A tryptophan on a loop is the landmark of this site on the DUF3876 domain-containing protein from Alistipes, and both binding helices of the starting 91-residue minibinder touch it. All structures and binding effects here come from calculation, with none measured in the laboratory.

Target: MHGRDNGTDSAQELHRWFDMREAAGVWRSREGSPAVRIFHNDTRKKGGYLIEVAYDRKTVLRRPIRHLWGNIRYFDLWGRIVLFYDAGRDVLTLAGYGDYYREEE

Starting binder: SEEKERIFAKIAELDKHLENLGSPEGEKALQDLLNEAEDFVKEHPELKGPYDHVRDRYNEKKRKGEPLDDPLFKIAVQFFRQKLRYTLRNQ

Co-folded model of the target and the binder:
Amino acid sequence: MHGRDNGTDSAQELHRWFDMREAAGVWRSREGSPAVRIFHNDTRKKGGYLIEVAYDRKTVLRRPIRHLWGNIRYFDLWGRIVLFYDAGRDVLTLAGYGDYYREEE
Amino acid sequence: SEEKERIFAKIAELDKHLENLGSPEGEKALQDLLNEAEDFVKEHPELKGPYDHVRDRYNEKKRKGEPLDDPLFKIAVQFFRQKLRYTLRNQ
């Protein structure tokens, strides 16, 4: 147990985390899942992150990325989809839809 | 199993037509997949959301005479197809 720390880490315990900022970007599947983009919602004072599937510039599906205890992140799109980011491999995983790889911009 | 193999075959056929779902071949492929997967979906609750959405939108479009090439519908079909494939592989 480590002492109180008001930084980005838990004050009581070190956990395996990812910051949503690390998961931001454009992500493509190698298994045929639709591509997604993760970005910060800059339109609100304490805006969170959004995940987006776009067909074209006018046709998009956007969902807020929500947070459960235990560092679980998810969004709802015809059911709940849990997401994970592995910083070591730079791989995004959507539960039930497989691994995504970052598209370089 | 024979059920899984039949469903994989329908996914493969649908994949040939994803860019052209409005064609007779694309519509038949989608219809065949929805029919073939119905019992499997009943046994796998995680598939219910994506399946029901595609089925309901398909039926609505047929009833109204609307084209299947709608971009949002194509995305819904792709999500269902992928989750179905993932679930089949992890059986």
């Amino acid at each position: 147990m480590h002492g109180r720390d008001n930084g980005t880490d838990s004050a009581q315990e070190l956990h395996r985390w990812f910051d949503m900022r690390e998961a931001a970007g454009v992500w493509r599947s190698r298994e045929g899942s639709p591509a997604v983009r993760i970005f910060h919602n800059d339109t609100r004072k304490k805006g969170g992150y959004l995940i987006e599937v776009a067909y074209d510039r006018k046709t998009v599906l956007r969902r807020p990325i929500r947070h459960l205890w235990g560092n679980i992140r998810y969004f709802d799109l015809w059911g709940r989809i849990v997401l994970f980011y592995d910083a070591g491999r730079d791989v995004l995983t959507l539960a039930g839809y497989g691994d995504y790889y970052r598209e370089e911009e | 199993s024979e059920e899984k193999e039949r469903i994989f075959a329908k996914i493969a056929e649908l994949d040939k037509h994803l860019e052209n779902l409005g064609s007779p071949e694309g519509e038949k492929a989608l219809q065949d997949l929805l029919n073939e997967a119905e019992d499997f979906v009943k046994e796998h609750p995680e598939l219910k959301g994506p399946y029901d959405h595609v089925r309901d939108r398909y039926n609505e479009k047929k009833r109204k005479g609307e084209p299947l090439d709608d971009p949002l519908f194509k995305i819904a079909v792709q999500f269902f197809r992928q989750k179905l494939r993932y679930t089949l592989r992890n059986q």

Binder helix 3 meets that tryptophan, target W78. Helix 4 lies across target strand residues V53, Y55, T59, L61 and Y97 and reaches the loop spanning E31 to P34. Each step makes replacements in the binder and is compared with the running best, initially the starting design.

## Step 1: I75R and A76L

What do I75R and A76L do in helix 4?

Result: The variant is predicted to bind far worse, with no reliable pose. Originally, I75 nestles among target V53, Y55, L61 and W78, and A76 touches W78. Burying a charge or crowding the tryptophan could each be responsible.

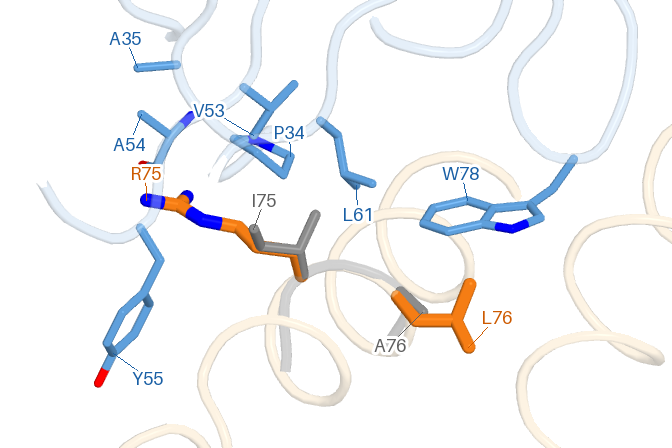
I75R and A76L overlaid on the earlier pose near target Y55, L61 and W78, with old side chains gray, new ones orange and target residues blue. The close-ups each come from a single predicted structure, whose polar contacts are dashed; the description keeps to bonds found in a majority of the models.

## Step 2: I75F and Q82R

How do I75F and Q82R fare on the same helix?

Result: The predicted effect is strongly negative, and placement becomes uncertain. Phenylalanine is hydrophobic but may be too bulky for the space I75 fills. Arginine may also disrupt the hydrogen bonds Q82 makes with target S33 and the E31 backbone.

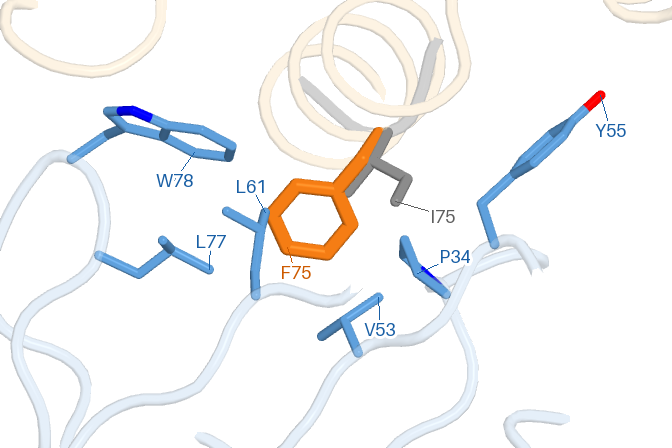
I75F overlaid on the earlier pose near target V53, Y55, L61 and W78.

## Step 3: H53L and F79M

What follows from H53L in helix 3 with F79M in helix 4?

Result: The pair is computed to be highly unfavorable, leaving no dependable pose. Leucine cannot supply the hydrogen bond from H53 to target W78. Methionine replaces a ring that contacts target P34, V53, L77, W78 and Y97. This step cannot separate their effects.

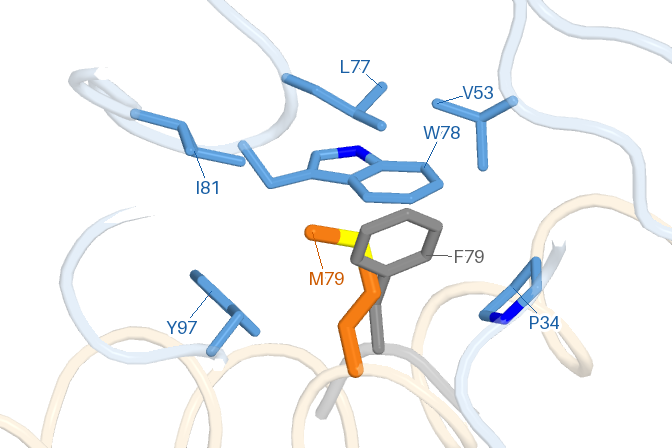
F79M among target P34, V53, L77, W78 and Y97.

## Step 4: P50I

What does P50I do in helix 3?

Result: It is predicted to strengthen binding and enters the running best. Proline only grazes target W78 and Y97, whereas isoleucine rests against W78, probably covering its ring better. Elsewhere, binder Y86 gains contact with target G98, while binder I75 and Q78 lose target V53 and P34, respectively.

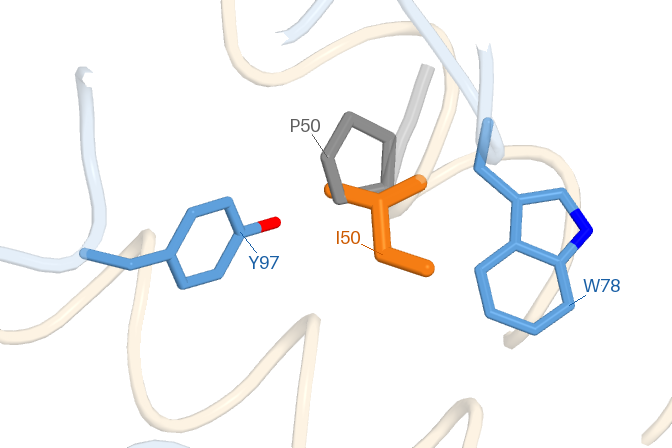
P50I beside target W78 and Y97.

## Step 5: L72Y and F79M

How does the design respond to L72Y with F79M, both in helix 4?

Result: It is a far better predicted binder, and both replacements are carried forward. Y72 lies on target T59 and L61 as leucine did, but offers a broader face. M79 keeps the phenylalanine's partners except target V53.

Binder I75 now reaches target A54, and binder Q78 regains target P34. Binder R81 takes over the hydrogen bond to the target E31 backbone from Q82, which also loses its bond to target S33. Flexible methionine may let the helix settle differently, though neither replacement can claim the gain alone. Its success here casts suspicion on H53L in step 3.

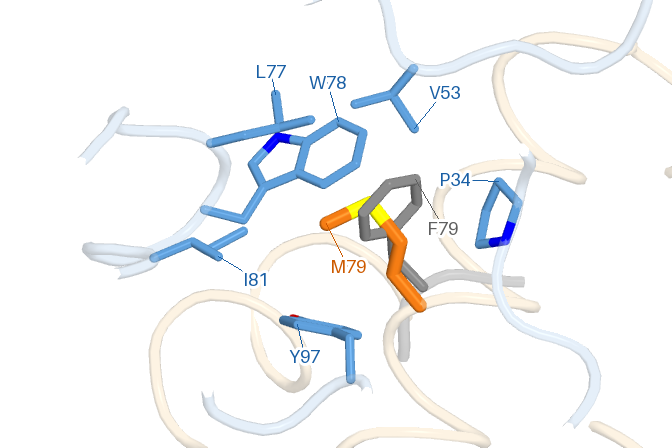
F79M near target P34, L77, W78 and Y97.

## Step 6: P71A and K74Y

What happens with P71A and K74Y, early in helix 4?

Result: Binding is predicted to weaken sharply, and no clear pose emerges. In the running best, P71 sits against target Y55 and T59, while K74 touches and hydrogen-bonds to Y55. Alanine offers less surface, and a rigid tyrosine may not reproduce lysine's bond.

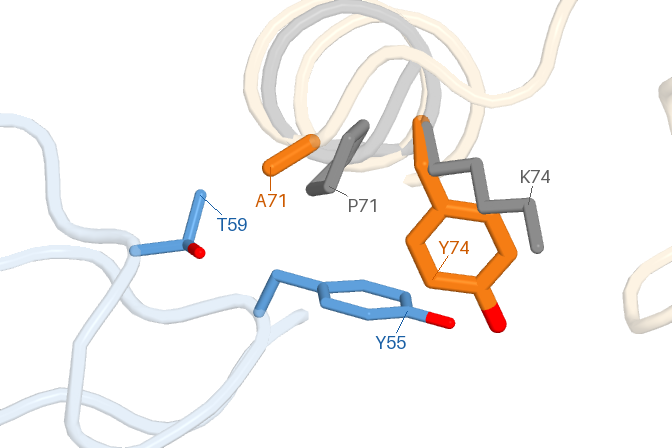
P71A and K74Y overlaid on the earlier pose at target Y55 and T59.

## Step 7: H53M

What is the effect of H53M alone in helix 3?

Result: This variant is a much poorer predicted binder. Methionine still touches target W78 but lacks histidine's hydrogen bond to it. Nonpolar contact alone appears insufficient here, which also fits step 3.

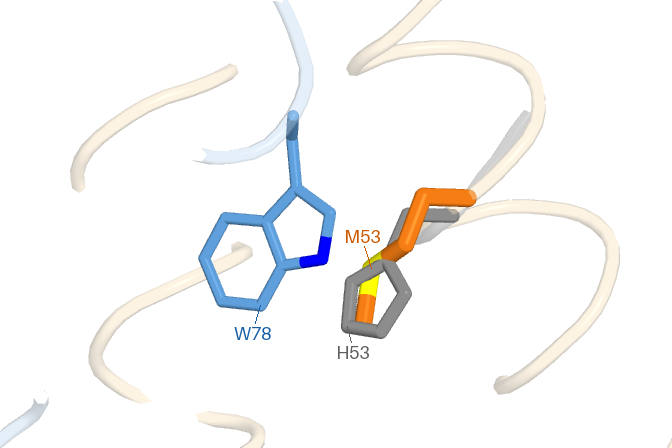
H53M beside target W78.

## Step 8: Q78H

How does Q78H in helix 4 compare?

Result: The predicted effect is about neutral, so the running best stays. Glutamine and histidine both lean on target P34, suggesting that either polar side chain can provide this contact.

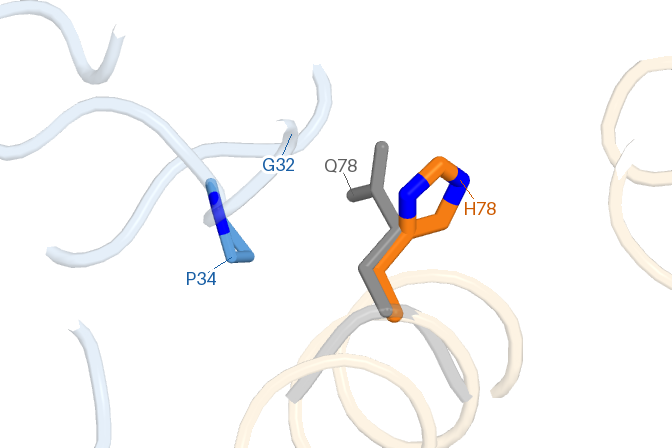
Q78H near target G32 and P34.

## Step 9: M79R and Y86W

What comes of M79R and Y86W in helix 4?

Result: The design is predicted to bind much worse and cannot be placed reliably. Arginine brings a charge to the largely nonpolar pocket of target P34, L77, W78 and Y97, a plausible cause. Tryptophan also adds bulk where Y86 lies against target G96.

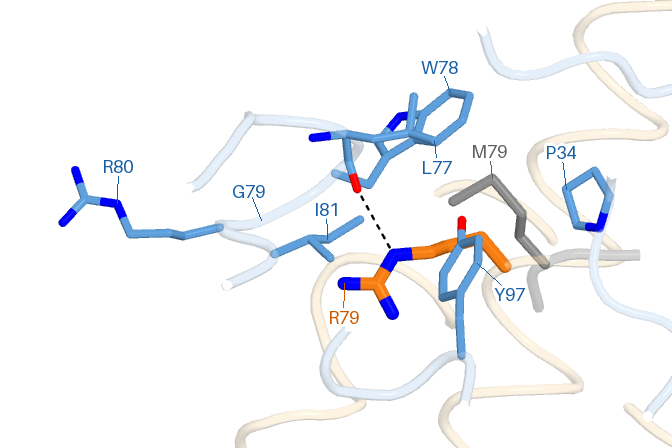
M79R near target P34, L77, W78 and Y97.

## Step 10: Y72F and M79F

How do two phenylalanines, Y72F and M79F, serve helix 4?

Result: Together they are computed to be very unfavorable. F72 retains target T59 and L61, and F79 recovers target V53. Binder Q82 gains a hydrogen bond to the target Y97 backbone, while binder I75 loses target A54. These contacts do not explain so large a drop. The missing hydroxyl at 72 or the stiffer ring at 79 may matter.

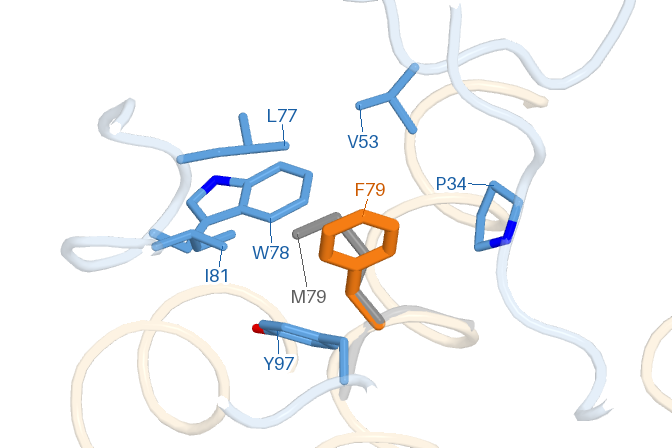
M79F among target P34, V53, L77, W78 and Y97.

## Step 11: H53Q and A76N

What do H53Q in helix 3 and A76N in helix 4 change?

Result: The predicted effect is heavily negative, with no trustworthy pose. Both original residues touch target W78. Glutamine can form hydrogen bonds but may miss histidine's geometry, and asparagine puts a larger, polar group beside the ring.

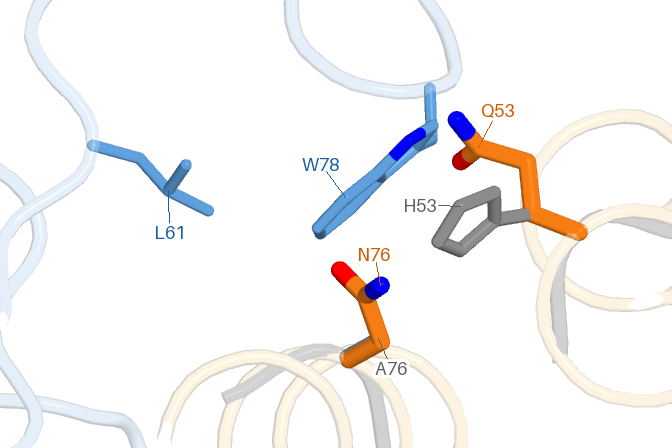
H53Q and A76N overlaid on the earlier pose near target L61 and W78.

## Step 12: I50Y and P71M

How do I50Y in helix 3 and P71M in helix 4 perform?

Result: They are predicted to weaken binding greatly, leaving the pose unresolved. In the running best, I50 contacts target W78 and shares a backbone hydrogen bond with it, while P71 fits against target Y55 and T59. Either larger side chain could push its helix out of position.

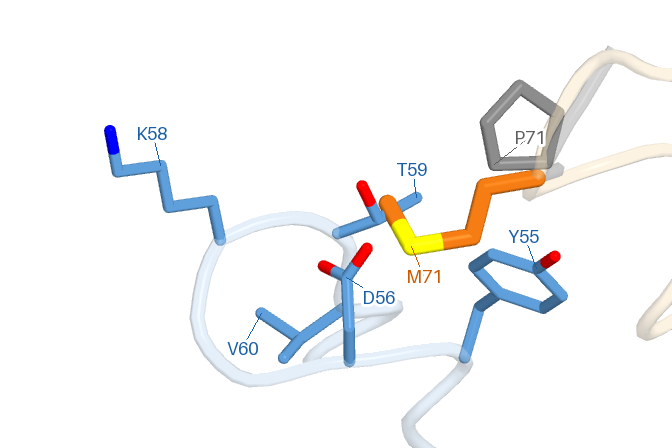
P71M overlaid on the earlier pose near target Y55 and T59.

## Step 13: R57E and A76G

What follows from R57E in helix 3 with A76G in helix 4?

Result: The variant is predicted to bind better and becomes the running best. Position 57 has no lasting target contact before or after, and glycine only brushes target W78 where alanine pressed against it. Extra room for the tryptophan or the charge reversal might help, but the contacts do not settle it.

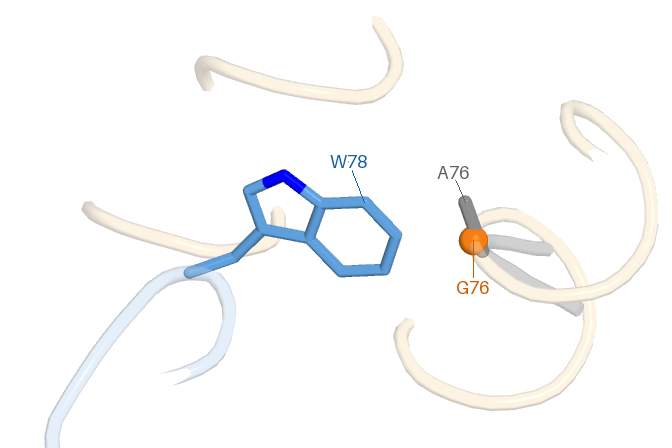
A76G beside target W78.

## Step 14: G49E

What does G49E do in helix 3?

Result: Predicted binding is essentially unchanged, and the replacement is not kept. Glycine scarcely meets target W78, whereas glutamate contacts both W78 and G79. However, binder I50 loses its backbone bond to target W78, and binder K83 loses target G96. Gains and losses may cancel.

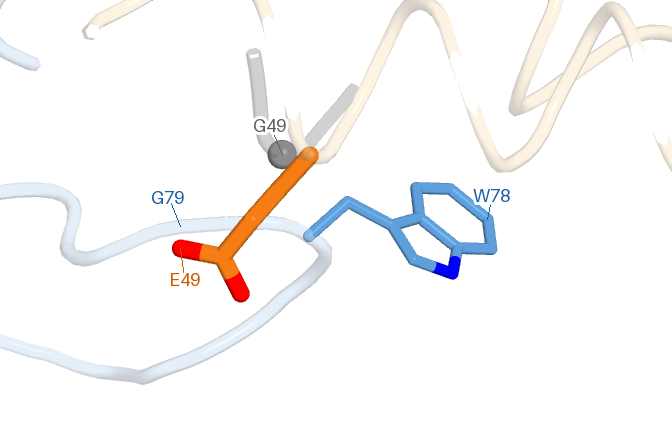
G49E beside target W78 and G79.

## Step 15: E57L and Y72L

How does E57L in helix 3 combine with Y72L in helix 4?

Result: The combination is a far poorer predicted binder. Position 57 still makes no stable target contact. L72 keeps target L61 but trades T59 for W78, and binder P71 loses target Y55. This suggests that tyrosine helps seat the helix, although E57L may contribute.

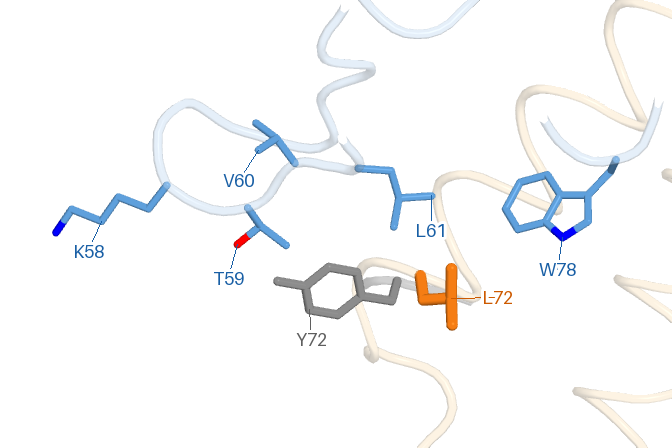
Y72L near target T59, L61 and W78.

## Step 16: I50L and Y72N

What happens with I50L in helix 3 and Y72N in helix 4?

Result: The pair is predicted to bind far worse. L50 still touches target W78 but lacks the backbone bond. Small, polar N72 hardly reaches target T59 and L61. Since that bond also disappears in step 14 with no net cost, the lost tyrosine packing is the likelier cause.

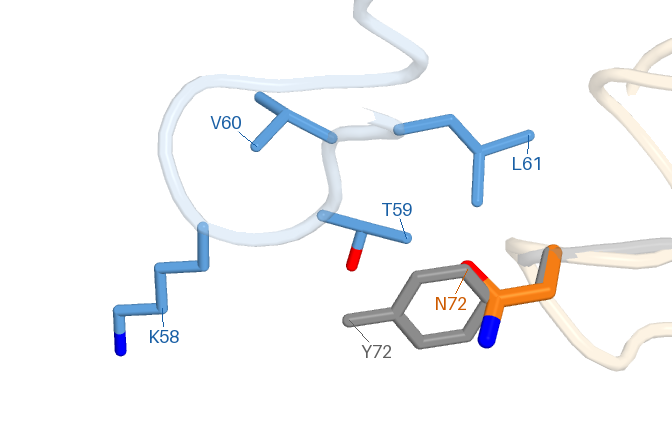
Y72N near target T59 and L61.

## What this target wants

The overall best comes from step 13 and carries P50I, R57E, L72Y, A76G and F79M. It is predicted to bind far better than the start, with a confidently modelled interface.

Final binder: SEEKERIFAKIAELDKHLENLGSPEGEKALQDLLNEAEDFVKEHPELKGIYDHVRDEYNEKKRKGEPLDDPYFKIGVQMFRQKLRYTLRNQ

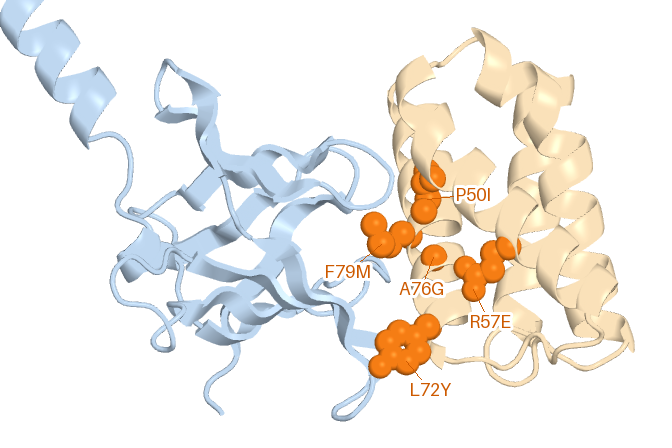
The final complex, with the target pale blue, the binder pale orange and side chains that differ from the start as orange spheres.

The predictions favor surrounding target W78 with hydrophobic I50 and hydrogen-bonding H53, the two positions with the clearest single-replacement evidence. Paired replacements point to a very small residue at binder 76, tyrosine at 72 over target T59 and L61, and flexible, nonpolar methionine at 79.

The favored design also keeps compact I75 on the hydrophobic strand surface, with P71 and K74 against target Y55. Binder R81, Q82 and R89 meet target E31 through hydrogen bonds and a salt bridge, while binder K83 and Y86 cover target G96. Binder positions 49 and 78 tolerate the alternatives tried.

The predictions disfavor giving up H53 and, less certainly because those replacements come in pairs, burying arginine at 75 or 79, enlarging 75 or 76, and replacing P71 or Y72.